Minibinder mutations against a Tribonema minus short-chain dehydrogenase/reductase

The binder covers a surface made mostly of loops on the short-chain dehydrogenase/reductase SDR of Tribonema minus, where hydrophobic patches lie among charged side chains. The binder itself has 64 residues and three helices. All structures here are computed rather than measured, so every effect on binding is a prediction.

Target sequence: MGRFTGRVCVVTGGSSGIGLATAEQLAREGGKVVLAARGKERLEKAVDGIKASGGEAFGVVADASKEDDNKRLVDAVLDKYHRLDVSFINAGIHRAAKAVDVTDEMLDELLAANVKSVALGLKYQLPAIAKSGGGGAIVINSSIAGSNVKTRKEFVGNGPYAATKAAADMLMRHAAVEASKQGTQINSIAPGVVKTNLLDLPDDAYEEFGKGANVMHRTGRPEEIAHFLLSDDASFVMGTVLTADGGHALKA

Starting binder sequence: MSSEDIMEIVSQFLDLLFSFDLSKDMLRRILARAEELKKQADPGDKRVMNQIEVTREIAEEQLR

This is the structural model for those sequences.
Amino acid sequence: MGRFTGRVCVVTGGSSGIGLATAEQLAREGGKVVLAARGKERLEKAVDGIKASGGEAFGVVADASKEDDNKRLVDAVLDKYHRLDVSFINAGIHRAAKAVDVTDEMLDELLAANVKSVALGLKYQLPAIAKSGGGGAIVINSSIAGSNVKTRKEFVGNGPYAATKAAADMLMRHAAVEASKQGTQINSIAPGVVKTNLLDLPDDAYEEFGKGANVMHRTGRPEEIAHFLLSDDASFVMGTVLTADGGHALKA
Amino acid sequence: MSSEDIMEIVSQFLDLLFSFDLSKDMLRRILARAEELKKQADPGDKRVMNQIEVTREIAEEQLR
């Protein structure tokens, strides 16, 4: 409660899912949150929701895979709040195809959304954090798929997506080494399931699913995902991919 | 709904399908939603139609 008081926070992919949930939690804890997303209407709804709950937020319509949009996003943050302290680089997409079925277009989409967006986010946001006095944190939304391969046939087709997450994690590791002089922590999060409205399920259905989903027998909460790594509570965590999945990856 | 809106939903379904052992109820809801998306999608948009069908196939395989 107030862990982010005085902090200016950026969330890309902030209009839905884990991005929105993270933005909401940052605002609840005193952060001034800038949400970036491509869809104007959903972005405005997300910003309005945070404001209605007493938080501070504004939105920037931006495509994180475009260099000019990344520059414009950082310029807008600095124009509004005169600093940047933490960032959740969360924009990304998922596509599936067997190796022999991937198209040029699909690969271009995945590389732009999941790799180029991370590289550009780091490029423009790290200098802005340094100009704000350094410190702070960046978290990249990743996936255990970038380091593990599920071998069962019902999980076939994740290779192109998984490769982009491995690439993003390597960008993260190198940036962490480079950012150490300015004191900025950089990590990736590999999240487990968090309750969302995607399936329009009632809470008891999520509770029942959670009993079998992992060794902790529950779904995660938004504050259990990226928010910890963005906070000073994670002050000695650097250059890692943190799996926050309730032990799901331990299930054989 | 736009092709981009559909692909965002499909992207979120694939996140769930590849990350976890979903319950049968969740899998059936994904299948029902994918069928609705197929009716809303431009049948000439091969990119969108392909990812809807891949999503259905993965969910059906997990139900077996």
């Amino acid at each position: 409660m107030g862990r982010f008081t005085g902090r200016v926070c950026v969330v890309t992919g902030g209009s839905s899912g884990i991005g929105l949930a993270t933005a909401e939690q940052l605002a609840r804890e005193g952060g001034k949150v800038v949400l970036a997303a491509r869809g104007k209407e959903r972005l405005e709804k997300a910003v309005d929701g945070i404001k209605a709950s007493g938080g501070e937020a504004f939105g920037v319509v931006a495509d994180a895979s475009k260099e000019d949009d990344n520059k414009r996003l950082v310029d807008a943050v600095l124009d509004k709040y005169h600093r940047l302290d933490v960032s959740f680089i969360n924009a990304g997409i998922h596509r599936a195809a067997k190796a022999v079925d991937v198209t040029d277009e699909m690969l271009d989409e995945l590389l732009a959304a999941n790799v180029k967006s991370v590289a550009l986010g780091l490029k423009y946001q790290l200098p802005a954090i340094a100009k704000s006095g350094g410190g702070g944190a960046i978290v990249i939304n990743s996936s255990i798929a970038g380091s593990n391969v599920k071998t069962r046939k019902e999980f076939v087709g994740n290779g192109p997506y998984a490769a982009t997450k491995a690439a993003a994690d390597m960008l993260m590791r190198h940036a962490a080494v480079e950012a150490s002089k300015q004191g900025t922590q950089i990590n990736s999060i590999a999240p487990g399931v968090v309750k969302t409205n995607l399936l329009d399920l009632p809470d008891d259905a999520y509770e029942e699913f959670g009993k079998g989903a992992n060794v902790m027998h529950r779904t995660g909460r938004p504050e259990e995902i990226a928010h910890f790594l963005l906070s000073d509570d994670a002050s000695f965590v650097m250059g890692t991919v943190l799996t926050a999945d309730g032990g799901h990856a331990l299930k054989a | 709904m736009s092709s981009e809106d559909i692909m965002e939903i499909v992207s979120q379904f694939l996140d769930l399908l590849f990350s976890f052992d979903l319950s049968k109820d969740m899998l059936r809801r994904i299948l029902a939603r994918a069928e609705e998306l197929k009716k809303q999608a431009d049948p000439g948009d091969k990119r969108v139609m392909n990812q809807i069908e891949v999503t259905r196939e993965i969910a059906e395989e997990q139900l077996r």

Each step mutates the best design so far. Mutated positions always belong to the binder, and their contact partners to the target.

Step 1. S19N+L22S+R47I. In the binder's loop, S19 hydrogen-bonds through its backbone to target H248, and L22 grazes F209. On helix 3, R47 forms salt bridges with target E105 and E109. Predicted binding is much weaker. N19 adds a backbone bond to target K150 and S22 still grazes F209, but I47 only rests against E105. The lost salt bridges are a plausible cost, though not tested separately.

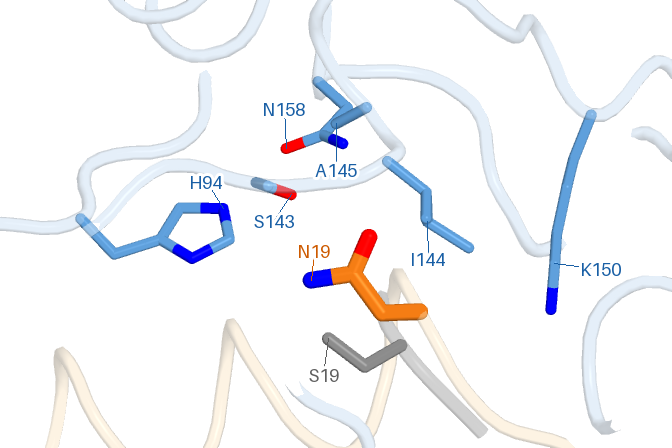
S19N near target K150 and N158, with the old side chain gray, the new one orange and target residues blue. These views use one predicted model apiece and draw its polar contacts as dashes; the text follows the consensus of the predictions, so the two can differ.

Step 2. L16M+S19W+Q51M. L16 on helix 1 lies against target L198 and L199, S19 bonds to H248, and Q51 on helix 3 touches target R95 and bonds to the A96 backbone. The variant ranks far lower. M16 moves to target F209, W19 gains contacts including I144, A145 and N148, and M51 loses the hydrogen bond. The binder shifts, perhaps to accommodate the tryptophan.

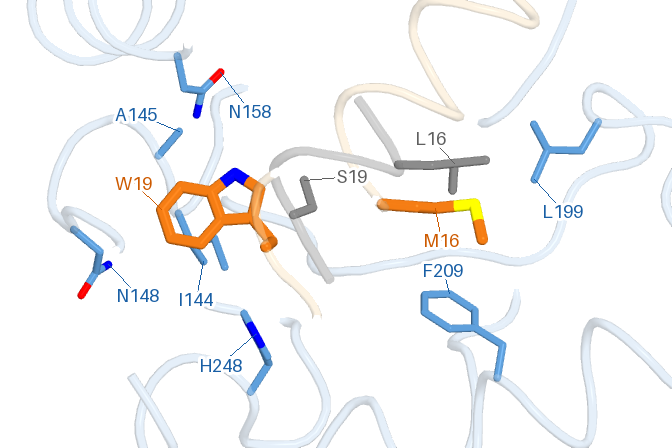
S19W and L16M with target I144, A145, L199, F209 and H248.

Step 3. D21E. Loop residue D21 makes a salt bridge with target R152. Predicted binding is essentially unchanged, and the starting design stays. E21 makes the same bridge, suggesting that either length of acidic side chain serves.

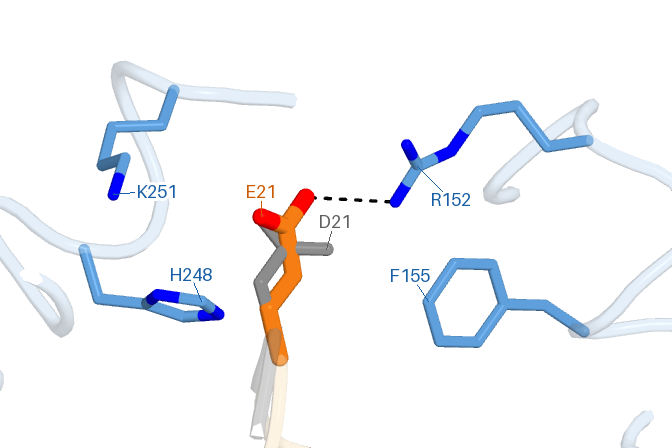
D21E beside target R152, F155, H248 and K251.

Step 4. M7D+E8D+R33I. On helix 1, M7 contacts target R95, while E8 bonds to target S16 and pairs with R42. R33 on helix 2 bonds to the target's L198 backbone. The combination is computed to be unfavorable. D7 gains salt bridges to target R38 and R95, D8 keeps its partners, and I33 only brushes L201. Binder L16 also leaves target L198 and L199, so lost packing may outweigh the added charge pairs.

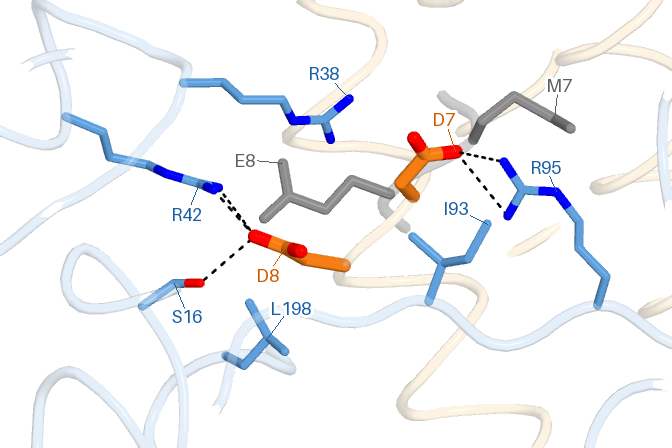
E8D and M7D among target S16, R38, R42 and R95.

Step 5. S19G. The serine's contact is its backbone bond to target H248. This mutant is expected to be a stronger binder and becomes the best design so far. G19 keeps that bond and binder S11 gains one to target R95, although some packing elsewhere is lost. Glycine allows backbone angles that other residues disfavor, which may let the loop settle with less strain.

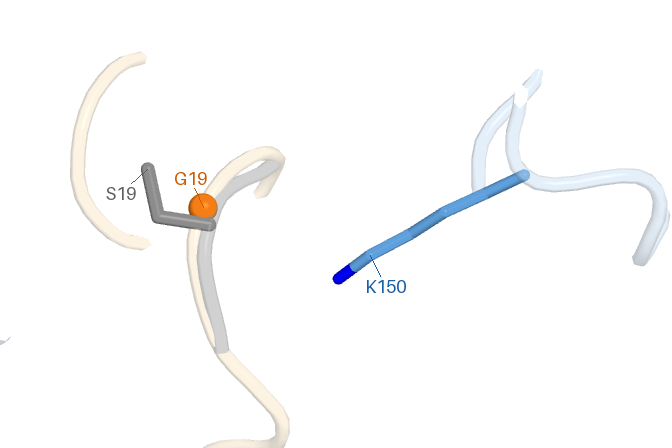
S19G next to target K150.

Step 6. F18V. F18 ends helix 1, nestled among target H94, A96 and F155 through N158, with a backbone bond to K150. The mutation is predicted to destabilize the complex. V18 reaches only target N158, probably because valine is too small for the space the ring fills.

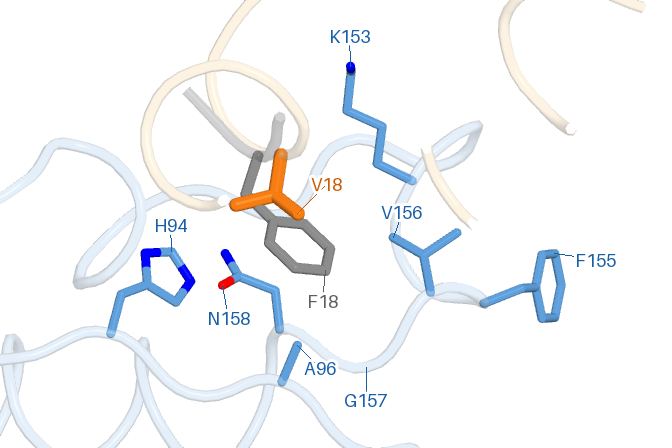
F18V with target H94, A96 and F155 through N158.

Step 7. F13H+F20P+R33G. F13 on helix 1 touches target L198 and L199, loop residue F20 touches G192, V193 and H248, and R33 now has no persistent partner. The design ranks higher, so these mutations are carried forward with S19G. H13 retains target L198, G33 has no lasting contact, and P20 lies against V193, F209, A213 and H248. Proline may hold the loop in a shape that suits this patch, but the gain belongs to the set as a whole.

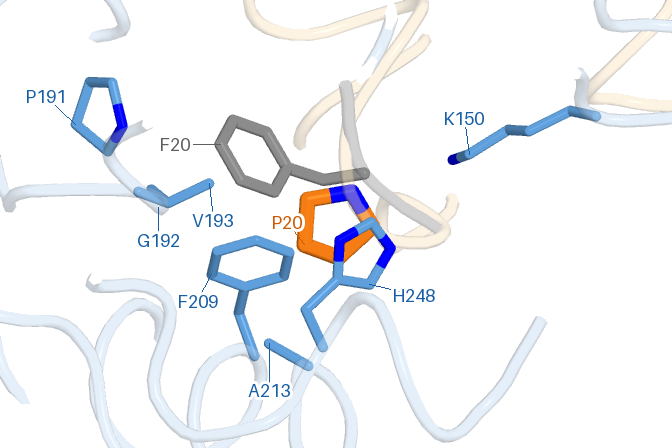
F20P with target G192, V193, F209, A213 and H248.

Step 8. H13M+L16F+G19F. H13 contacts target L198, L16 contacts L199, and the G19 backbone now bonds to K150. The result is computed to be strongly unfavorable. M13 only skims target L199, while F16 and F19 both reach V193, which binder P20 no longer touches. The new rings probably crowd the loop out of position.

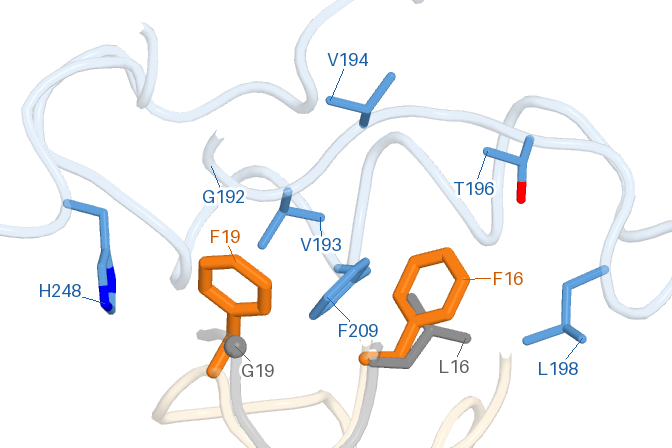
G19F and L16F near target G192, V193, F209 and H248.

Step 9. P20D+L22F+Q51M. P20 occupies the target patch around V193, L22 leans on F209, and Q51 meets R95 and the A96 backbone. This variant is expected to be a far weaker binder. It cannot be placed reliably on the target, so its contacts are unknown. Putting a charge against a largely nonpolar patch is one possible cause.

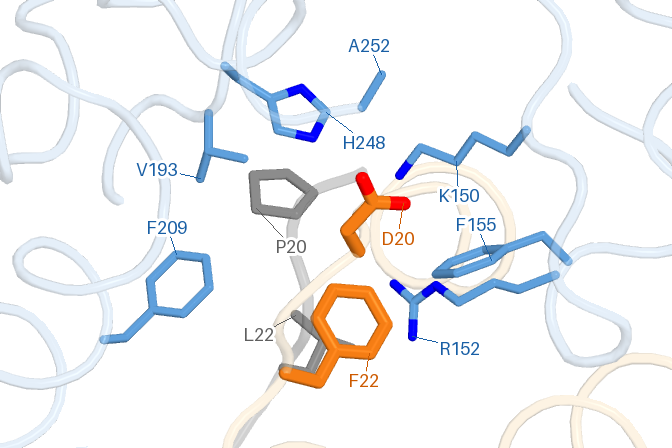
P20D and L22F, overlaid on the earlier design's pose, near target V193, F209 and H248.

Step 10. E8F+G19E+M26I. E8 engages target S16 and R42, G19 bonds to K150, and M26 on helix 2 sits against L199, L201 and F209. The design ranks much lower. F8 touches target R42 without a salt bridge, I26 loses L199, and E19 contacts V193 while binder P20 leaves it. As in step 8, a side chain at position 19 may disturb the loop, though the other losses could also matter.

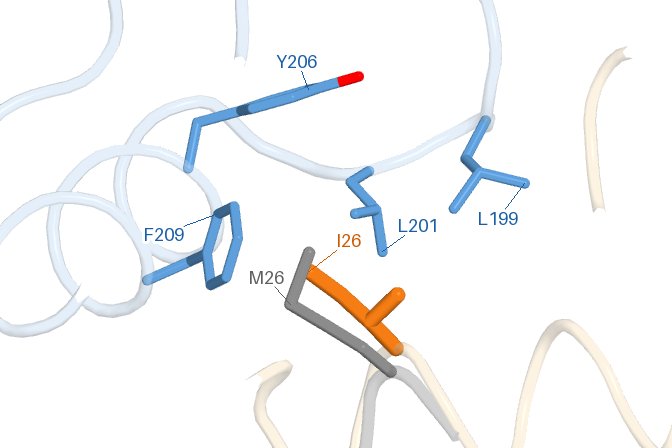
M26I among target L199, L201, Y206 and F209.

Step 11. S11Y+L14V+D15T. On helix 1, S11 hydrogen-bonds to target R95 and the H94 backbone, L14 covers H94 through A96, and D15 bonds to H94. The set is predicted to destabilize the complex severely. The modelled placement is too uncertain to read contacts from. Tyrosine may not fit where serine does, and the beta-branched valine and threonine may weaken the helix.

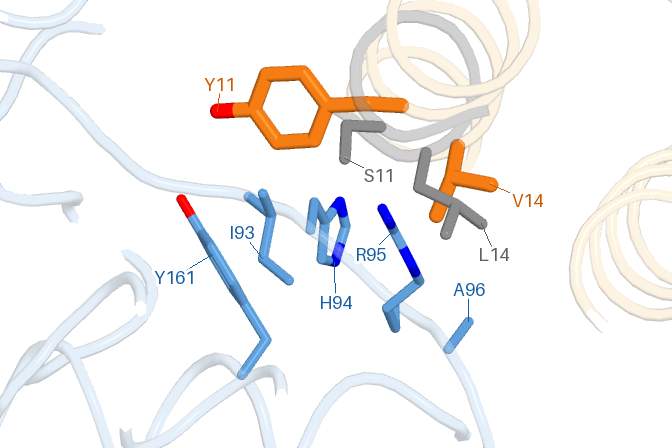
S11Y and L14V with target H94, R95, A96 and Y161.

Step 12. E4A. Early in helix 1, E4 forms a salt bridge with target R38. Predicted binding is weaker. A4 has no stable contact with the target, and since this is the only mutation, the charge pair likely contributes.

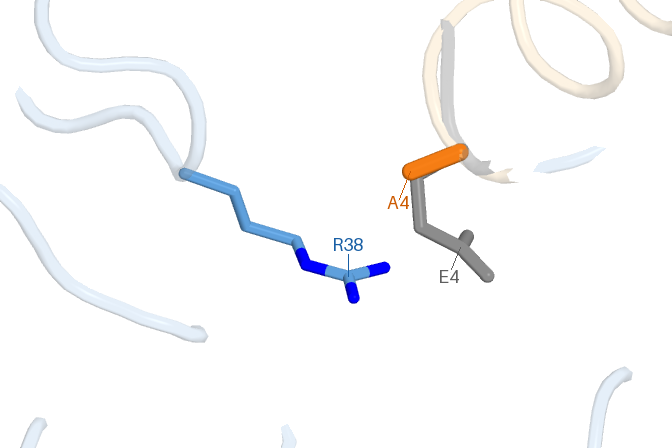
E4A beside target R38.

Step 13. E8Y+L16V+L22M. E8 bonds to target S16 and R42, binder L16 touches L199, and L22 touches F209. A much weaker binder is expected. V16 and M22 keep their partners, and Y8 still bonds to target S16 but cannot pair its way to R42 by charge. That loss, with looser contact between binder helix 2 and target L199, may explain the drop.

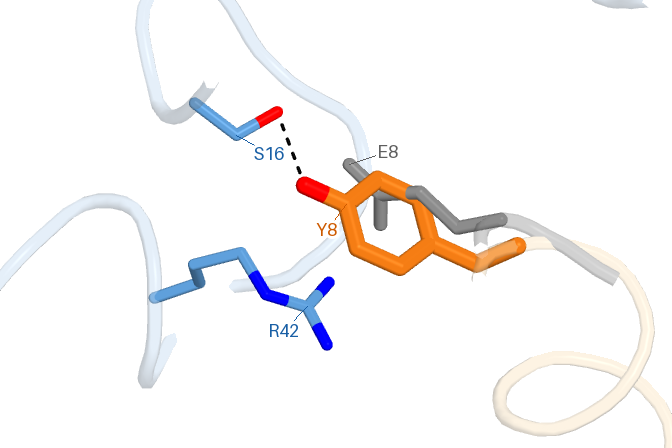
E8Y with target S16 and R42.

Step 14. P20F+R47E+E61D. P20 contacts target V193, F209, A213 and H248. On helix 3, R47 pairs with target E105 and E109, and E61 pairs with K153 and touches E154. The changes are computed to be highly unfavorable. F20 trades target A213 for G192, D61 loses K153, and E47 faces the negative charges of E105 and E109. Repulsion is a likely contributor.

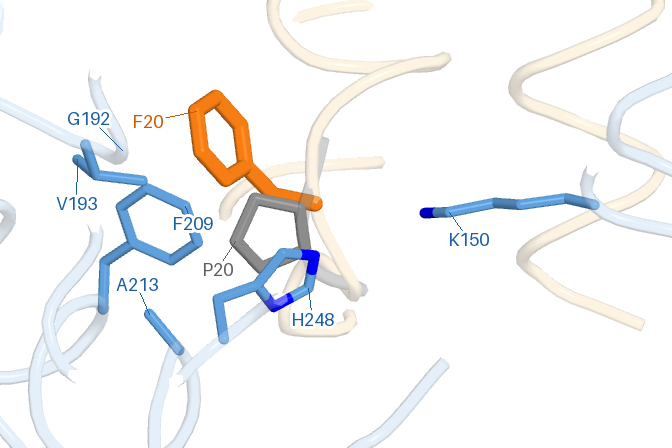
P20F near target G192, V193, F209, A213 and H248.

Step 15. L14Q+D21K+R29I. L14 covers target H94 through A96, and D21 pairs with R152. R29 on helix 2 bonds to the target's L199 and D200 backbones and lies along L199 and L201. The variant ranks lower. Q14 gains bonds to the target's R95 and A96 backbones, but K21 loses the salt bridge and I29 keeps only L201. The new bonds apparently do not repay these losses.

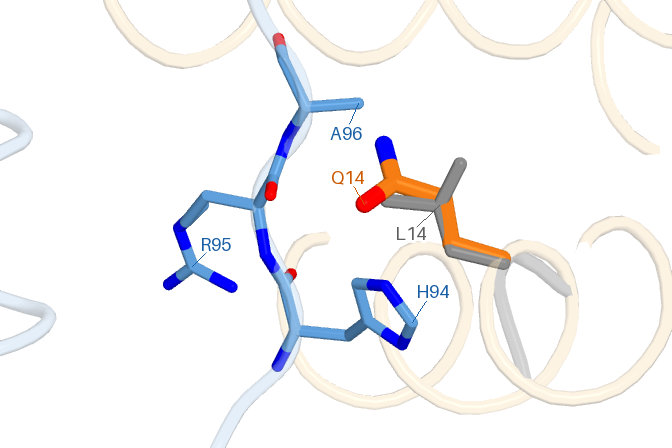
L14Q beside target H94, R95 and A96.

The best design overall is the one from step 7, carrying F13H+S19G+F20P+R33G. It ranks far higher than the start, and its interface is predicted with confidence.

Final binder sequence: MSSEDIMEIVSQHLDLLFGPDLSKDMLRRILAGAEELKKQADPGDKRVMNQIEVTREIAEEQLR

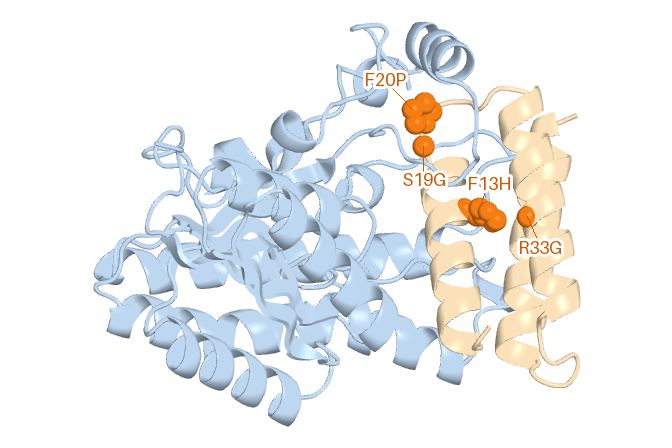
The final complex, with the target pale blue, the binder pale orange and side chains that differ from the start as orange spheres.

For this target, the predictions favor a helix that lays S11, L14 and D15 along target H94 through A96, with a large aromatic side chain at binder position 18. In the following loop they favor glycine at 19 and an acid at 21 facing target R152. Proline at 20 also appears suitable, although it is never tested alone.

Binder L16, L22 and M26 supply nonpolar contact across target L199, L201 and F209, while R29 and Q51 hydrogen-bond to the target backbone. The favored charges are complementary: acids at binder 4, 8 and 61 for target R38, R42 and K153, and arginine at 47 for target E105 and E109.

Single mutations argue against shrinking F18 or removing the charge of E4. Less directly, combined mutations argue against bulk at 11 or 19, an aromatic at 8, an acid at 20 and charge reversal at 21 or 47. Added contacts do not by themselves strengthen predicted binding when existing packing and salt bridges are given up.